# Side-chain changes in a minibinder against a Flavicella nicotinic acid mononucleotide adenyltransferase

Target, nicotinic acid mononucleotide adenyltransferase from Flavicella (possibly a single domain): MKKLLMIVFVMTAFVLNAQDITANNKVNTPKYEKEGNLVKVTKFYSTGEVREQGFYDAEKKLTGKWIQFNKQGKKTTIAHYYKGAKVGKWFVWKGETLLEVDYEASRIASVNEWKGGASVIADN

Starting binder, 67 residues: MSEELKRLRSIFKKISSLLTDKQIKRVLKKAKARKNPNGSVEETLIEILDLMIEELAKSNKEEEDEQ

Co-folded model of the target and the binder:
């Protein structure tokens, strides 16, 4: 009976060793910073560029301004949350198109589409 | 057809042209799972549009979210 328990323990230890190798390949883990009552998070691409940045409230819900970036450092989404709900004005870029979306408590109120000149209007 | 429904259809066409067939399939699957059988056509369309916006935002995250 105890020999079977030892076999299970050895197999468990083997799995943990494989996890150690995999963990060493994680170069860019998310960065968390306390800012008042909020927690700022920065997430990265595996290549090191900022992928996403935003805030959590004290209840660990999405809040405030959230920005997503492509690998070239350009914004691809500007979003707003309050207590986890989608609110306010959102901007989503796809190619040469900019979508401007207005949310009311996670429901779409309106959408506007801009083409050609979108980077001039909402780019940095 | 109502003006609201015409507006929602126009928005749907604009956003759907930015999605792949696979992305649209995912959106419709989620919408079917969440459908309120007593909801209006307009409410259903608004919910689908919200899911399409989420799908677009998700697809803009490269590499680490793509296999």

The site consists mostly of β-strands and their connecting loops. Helix 1 of the binder lies against target residues K94, T97, L99, V111 and E113. Helix 3 runs across target V101, Y103, I108 and K86, and its charged C-terminal end reaches Y45, R51, Q68 and K71.

Every structure and binding outcome described here is a computational prediction, not a measurement. Each mutant is built from the baseline, the best design so far, and compared with it. Changes always refer to the binder.

## The target-facing side of helix 1

R7I replaces an arginine in helix 1 that only grazes target A109 and S110. In this mutant, predicted recognition of the target is poorer, and the baseline stands. The model cannot place the binder reliably. So light a contact does not explain the loss, although a polar side chain may suit this position better than a hydrophobic one.

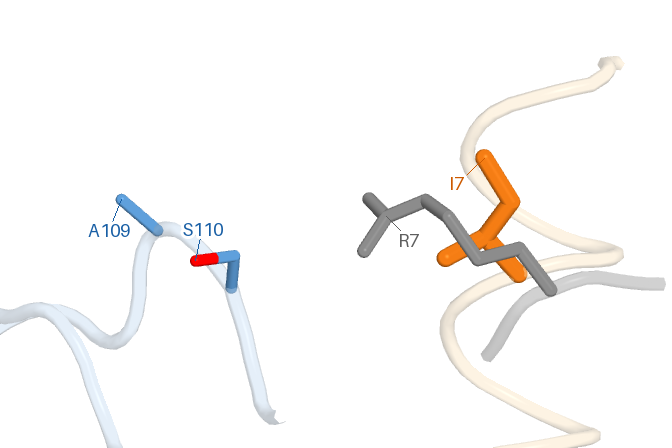
R7I near target A109 and S110, with the old side chain in gray, the new one in orange and target residues in blue. Throughout, dashed lines are the polar contacts of just the one model drawn; the description keeps to bonds found in a majority of the models.

L18F enlarges a helix 1 leucine that rests against target K94, T97 and L99. With this change, the binder is expected to grip the target about as well, and leucine stays. F18 keeps those neighbors and also reaches E113, while binder D65 meets target Y45. The patch appears to have room for a ring without rewarding it.

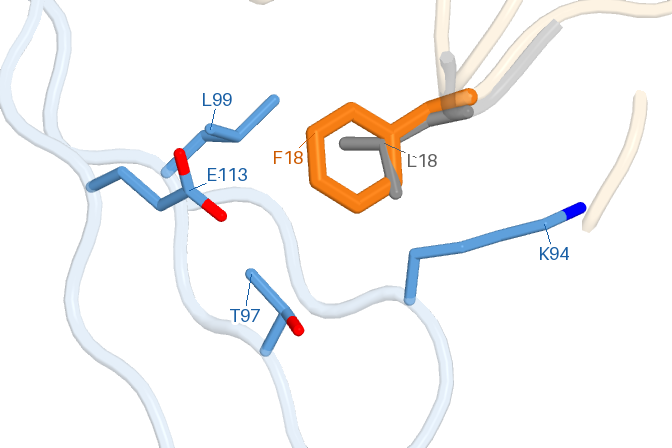
L18F with target K94, T97, L99 and E113.

## The middle of helix 3

I53K+L56V alters two aliphatic residues, I53 against target V101 and L56 against target K94. According to the structural model, the pair sharply decreases binding and is discarded. No dependable binding mode emerges. A lysine facing a hydrophobic strand surface would be costly to bury, though the shorter side chain at 56 may contribute.

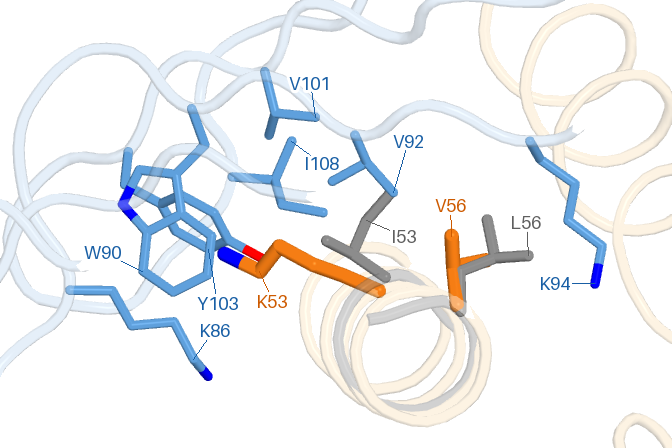
I53K+L56V with target K86, W90, V92, K94, V101, Y103 and I108.

D50L+I53E changes I53 together with D50, which forms a salt bridge with target K86, hydrogen-bonds to Y103 and touches I108. After these changes, the binder is predicted to bind far more loosely, and neither is kept. Its position on the target is again uncertain. Leucine cannot make the polar bonds of aspartate, and glutamate brings a charge toward V101, so either could be responsible.

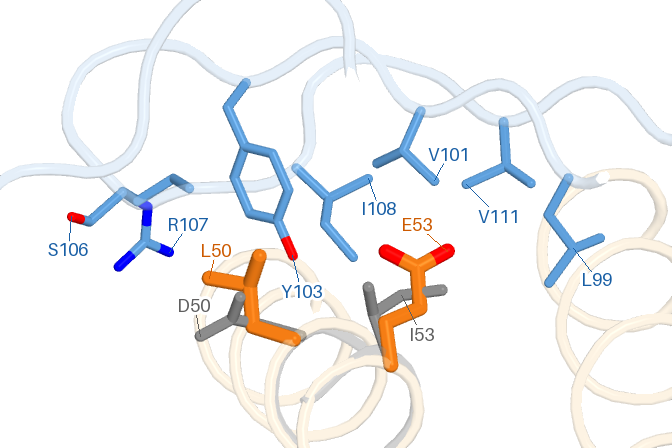
D50L+I53E with target L99, V101, Y103, S106, R107, I108 and V111.

## The C-terminal end and the charged contacts

E64Y removes a glutamate near the end of helix 3 that forms a salt bridge with target R51. The mutant shows essentially unchanged predicted binding and is not adopted. Y64 lies against target Y45 and N70 instead. The salt bridge thus seems replaceable, perhaps because the new ring contacts make up for it.

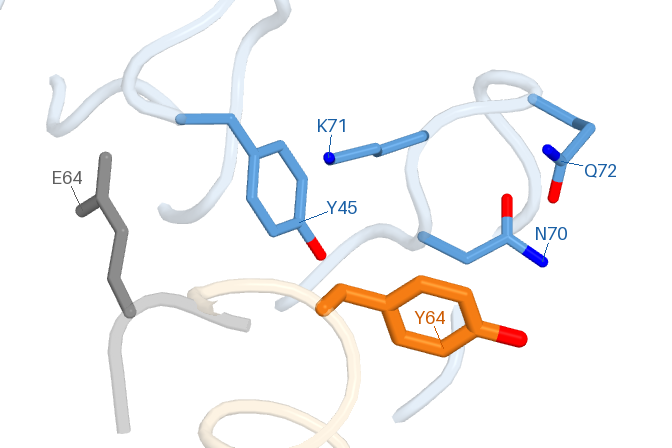
E64Y with target Y45, N70, K71 and Q72.

K14R+I46M changes K14 in helix 1, which lies against target E113, and I46 in helix 3, which brushes R107 and I108. Modelled recognition of the target is intact but no better, so the baseline remains. R14 forms a salt bridge with E113, M46 stays marginal, and binder N60 loses its hydrogen bond to the target T76 backbone. The added ion pair may be worth little because water competes well for surface charges.

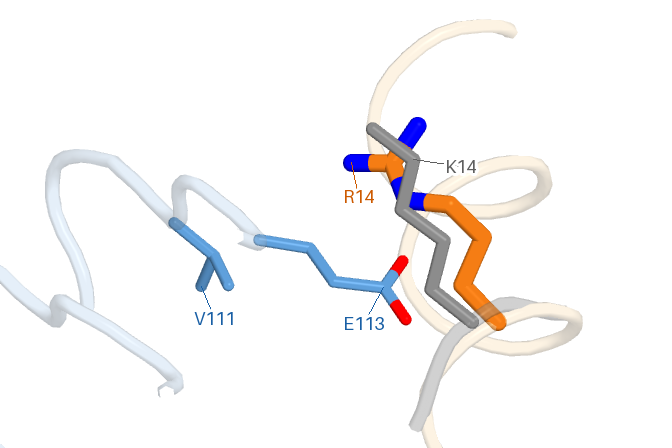
K14R with target V111 and E113.

D50E+E63K lengthens the aspartate that engages target K86 and Y103, and reverses the charge of a glutamate paired with target K71. This binder is predicted to grip the target far worse and is dropped. The model yields no trustworthy arrangement of the complex. The extra methylene may misplace the carboxylate at 50, and K63 could repel K71, but the two effects cannot be separated.

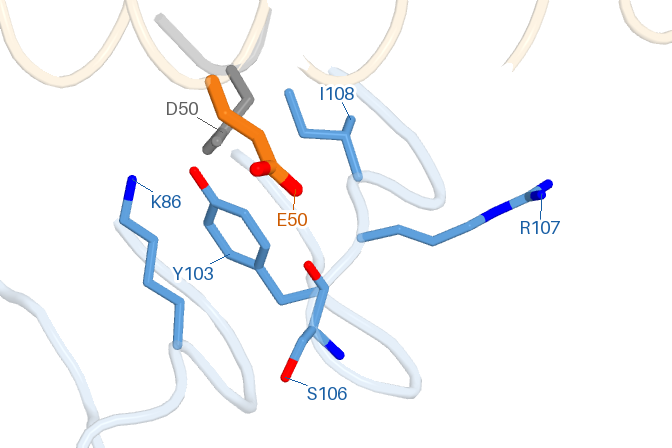
D50E with target K86, Y103, S106, R107 and I108.

K14I+E64Q removes two charges, the lysine beside target E113 and the glutamate paired with target R51. According to the model, the pair greatly increases binding, and it becomes the baseline. I14 still contacts E113. Q64 settles against Y45, N70 and K71, hydrogen-bonding to the K71 backbone and to K71 through its own backbone. Binder L56 gains target V92, E63 pairs with target K94 and D65 meets target Y45, while N60 loses its bond to the T76 backbone. The amide may anchor the binder's end on the target loop, and isoleucine may sit better on the strand, but neither change is tested alone.

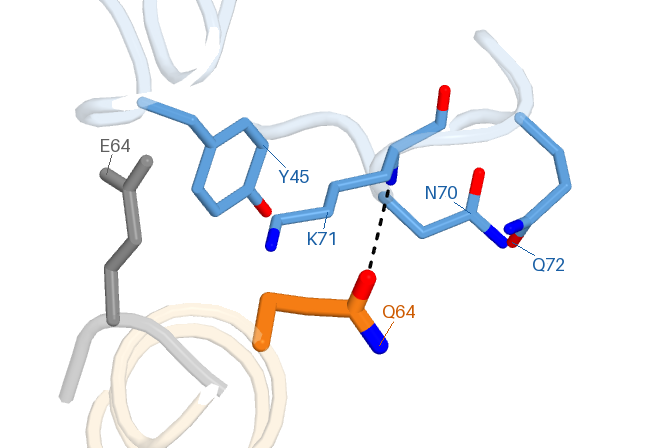
E64Q with target Y45, N70, K71 and Q72.

## Helix 3 along the strands and the K71 loop

I53M+Q64S changes the isoleucine on target V101 and the glutamine bonded to target K71. After these changes, the binder is expected to bind more loosely, and the baseline holds. M53 spreads onto V92 and L99 as well. S64 loses N70 and the bond to the K71 backbone, and binder E54 no longer rests as closely on target K86. Serine may be too short to hold the loop, or methionine may crowd the interface despite its wider reach.

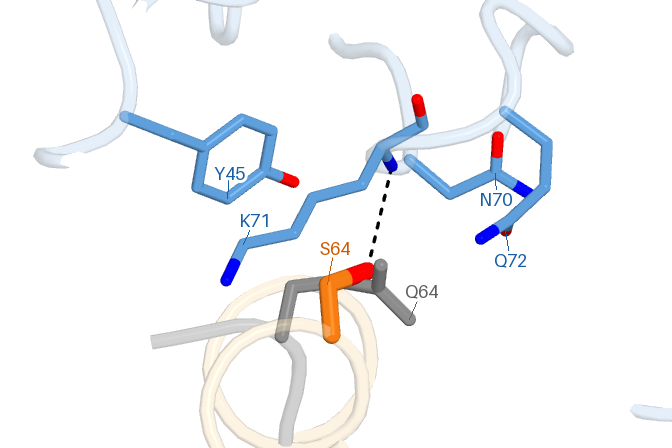
Q64S with target Y45, N70, K71 and Q72.

I46Q+I53V replaces two helix 3 isoleucines, which in this baseline touch target R107 and V101, respectively. The mutant shows better predicted binding, and both changes are carried forward. Q46 keeps R107 and adds a hydrogen bond to the I108 backbone. V53 makes only light contact with W90, V92, V101, Y103 and I108. The bond from the backbone of binder Q64 to K71 disappears, as does the D65 contact with Y45. The gain could come from the new bond at 46, from a smaller residue at 53 letting the helix settle, or from both.

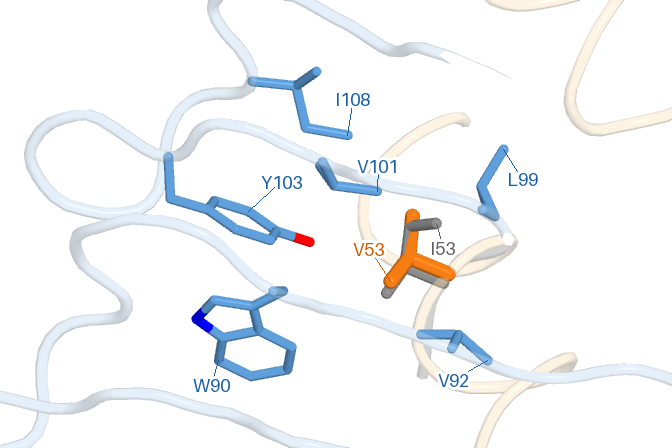
I53V with target W90, V92, L99, V101, Y103 and I108.

L18M+D50N changes the leucine on target T97 and L99 and neutralizes the aspartate bonded to target K86 and Y103. Predicted recognition of the target is about the same, and the pair is not retained. M18 keeps the contacts of leucine, and N50 hydrogen-bonds to both K86 and Y103. Binder R7 gains a bond to the I108 backbone, and the Q64 and D65 contacts just lost return. At 50, length and hydrogen bonding appear to matter more than charge.

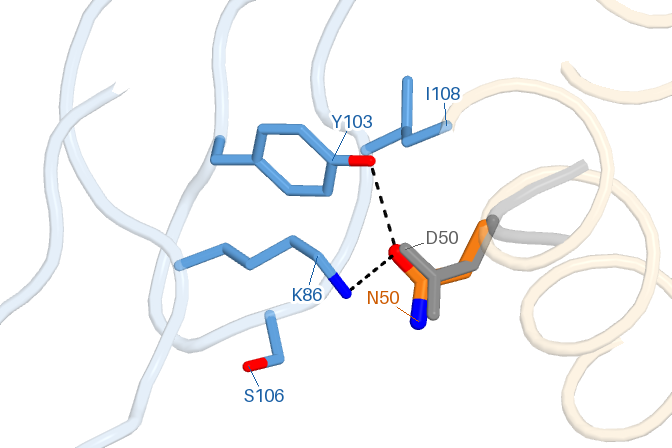
D50N with target K86, Y103, S106 and I108.

L8M+D50E alters a helix 1 leucine that skims target I108, along with the same aspartate. With this pair, the binder is expected to grip the target worse, so the baseline is unchanged. M8 has no consistent target contact, and E50 leaves K86 and Y103 for I108. Binder R7 and Q46 lose their bonds to the target backbone at A109 and I108. Both mutants carrying E50 are predicted to suffer, which suggests that glutamate is too long here, although it never appears alone.

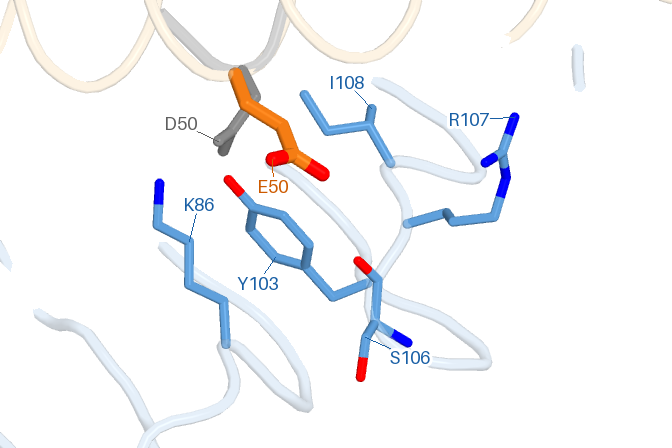
D50E with target K86, Y103, S106, R107 and I108.

## Aliphatic contacts and a binder loop

I14G+L56D changes I14, modelled here against target V111 and E113, and L56, which lies on target V92 and K94. According to the model, the pair decreases binding severely, and it is set aside. The binder has no well-defined placement. Glycine removes a side chain and tends to destabilize helices, while aspartate puts a charge beside V92. Either could undo the fit.

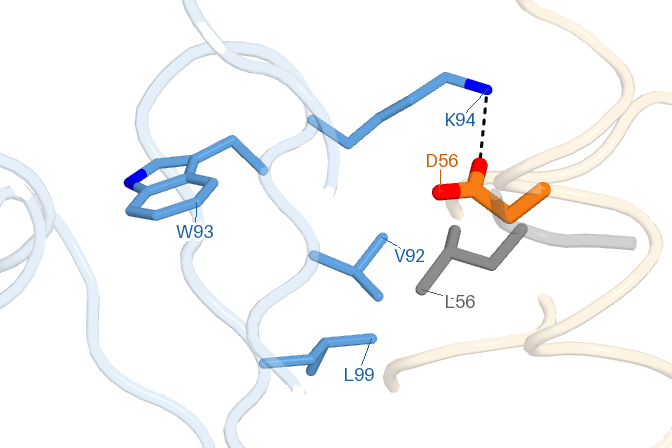
L56D with target V92, W93, K94 and L99.

N38G lies in a binder loop, where the asparagine has no lasting contact with the target. After this change, the binder is predicted to bind as before, and asparagine stays. G38 also makes no steady contact, consistent with a position outside the interface.

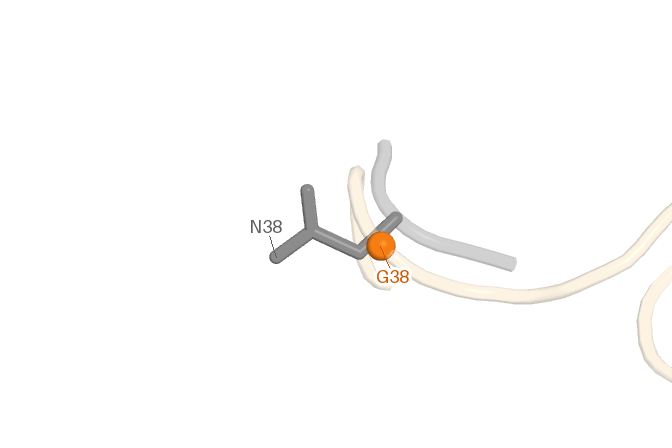
N38G, with no target residue close enough to be drawn.

## Positions 56 to 61 and their helix 1 counterparts

K61Q replaces a helix 3 lysine that started out paired with target E52 but has no stable target contact in the current baseline. The mutant shows better computed binding and becomes the baseline. Q61 hydrogen-bonds to Y45, R51 and the F69 backbone and lies against R51 and Q68. The backbone of binder Q64 regains its bond to K71. As the only change, K61Q accounts for the predicted gain. An amide both donates and accepts hydrogen bonds, which probably suits this polar cluster better than a positive charge near R51.

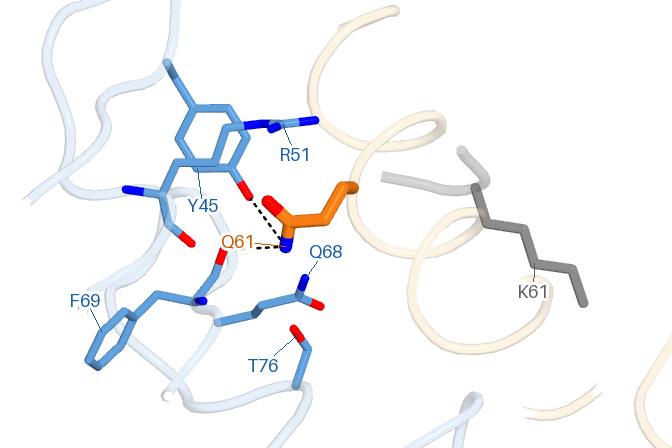
K61Q with target Y45, R51, Q68, F69 and T76.

I11R+N60W changes I11 in helix 1, which sits on target I108 and V111, and N60, which touches target T76 and bonds to the W93 backbone. Modelled recognition of the target is poorer, and the pair is rejected. R11 keeps V111 and bonds to the A109 backbone but gives up I108. W60 bonds to T76 and lies against T76 and W93, and binder I14 picks up V111. However, binder R7 loses its bond to A109, and Q61 loses those to Y45 and R51. The larger side chains may form their contacts at their neighbors' expense.

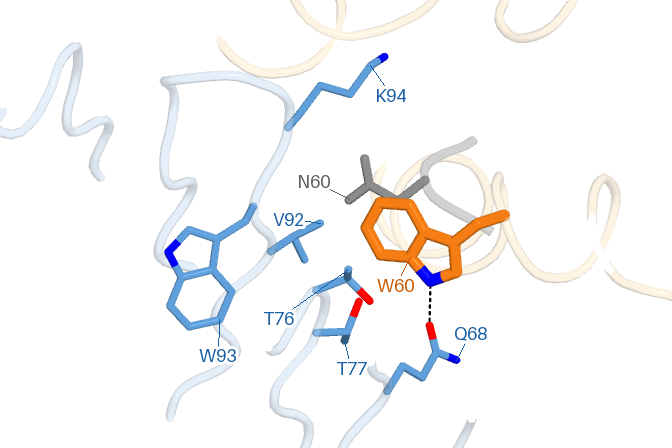
N60W with target Q68, T76, T77, V92, W93 and K94.

L56I+N60V puts β-branched residues in place of L56, now against target V92, K94 and L99, and the same asparagine. This binder is predicted to grip the target about the same, and the baseline stays. I56 retains only K94, and V60 contacts T76 and K94 without the W93 bond. Binder I15 loses L99, but I14 gains V111, Q61 bonds to T76 and the Q67 backbone bonds to K71. These shifts may offset one another, and the W93 bond appears dispensable.

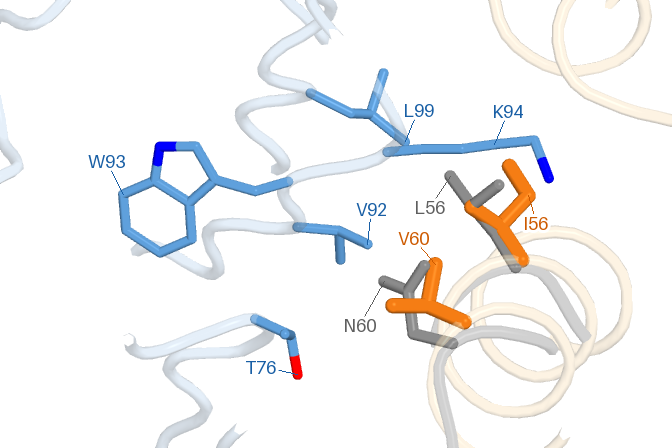
L56I+N60V with target T76, V92, W93, K94 and L99.

L18T+L49E changes the leucine on target T97 and L99 and a helix 3 leucine at the fringe of target I108. According to the model, the pair decreases binding by a wide margin and is not kept. T18 only grazes K94, T97, L99 and E113, E49 remains peripheral, and binder I14 gains V111. Since phenylalanine and methionine are tolerated at 18, threonine is plausibly too small and polar. A charge at 49 might also disturb the binder's own core.

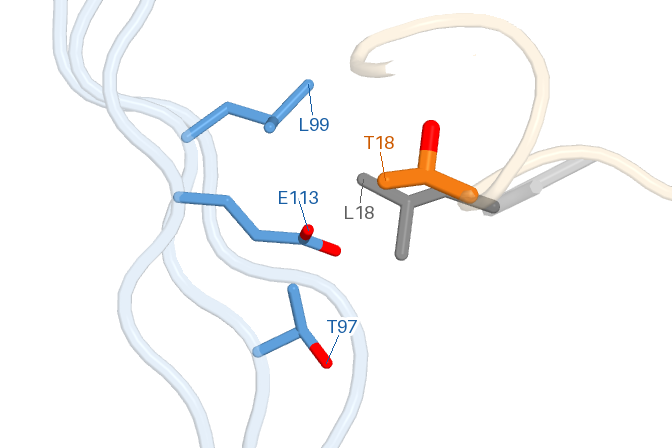
L18T with target T97, L99 and E113.

## What the predictions favor at this site

The best design carries K14I+I46Q+I53V+K61Q+E64Q. Its interface is modelled with confidence, and it is predicted to bind far better than the starting binder.

Final binder: MSEELKRLRSIFKIISSLLTDKQIKRVLKKAKARKNPNGSVEETLQEILDLMVEELAKSNQEEQDEQ

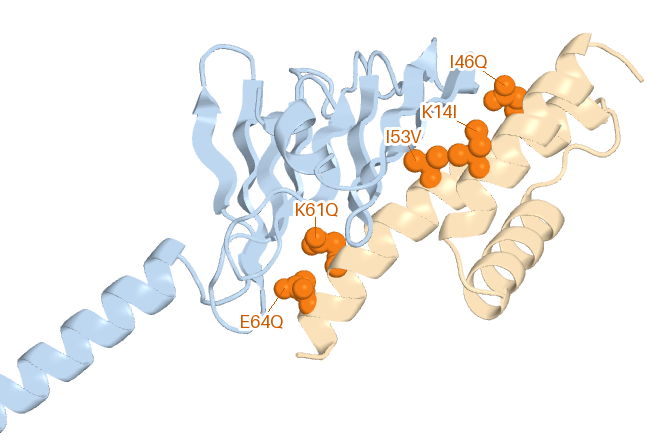
The final complex, with the target in pale blue, the binder in pale orange and side chains that differ from the start as orange spheres.

The predictions favor a hydrophobic face over the target's strands. Binder I11, I14, I15, L18 and L56 cover target V92, K94, T97, L99, I108, V111 and E113. Position 18 accepts leucine, phenylalanine or methionine, and 56 accepts leucine or isoleucine. Position 53 does best with a compact aliphatic residue such as valine.

Around that face, the models favor polar groups of the right length. Position 50 calls for aspartate or asparagine to meet target K86 and Y103, with binder E54 also pairing with K86. Binder R7 and Q46 bond to the target backbone at A109 and I108. Glutamines at 61 and 64 engage target Y45, R51 and the stretch from Q68 to K71, and binder D65 pairs with R51. Position 60 works with asparagine or valine.

The predictions argue against isoleucine at 7, glutamate or leucine at 50, charges at 53, aspartate at 56, and very small residues at 14 or 18. They also disfavor the mutants with R11 and W60, M53 and S64, or E49 or K63. Apart from R7I, these cautions come from paired changes, so the blame on any single residue is an inference.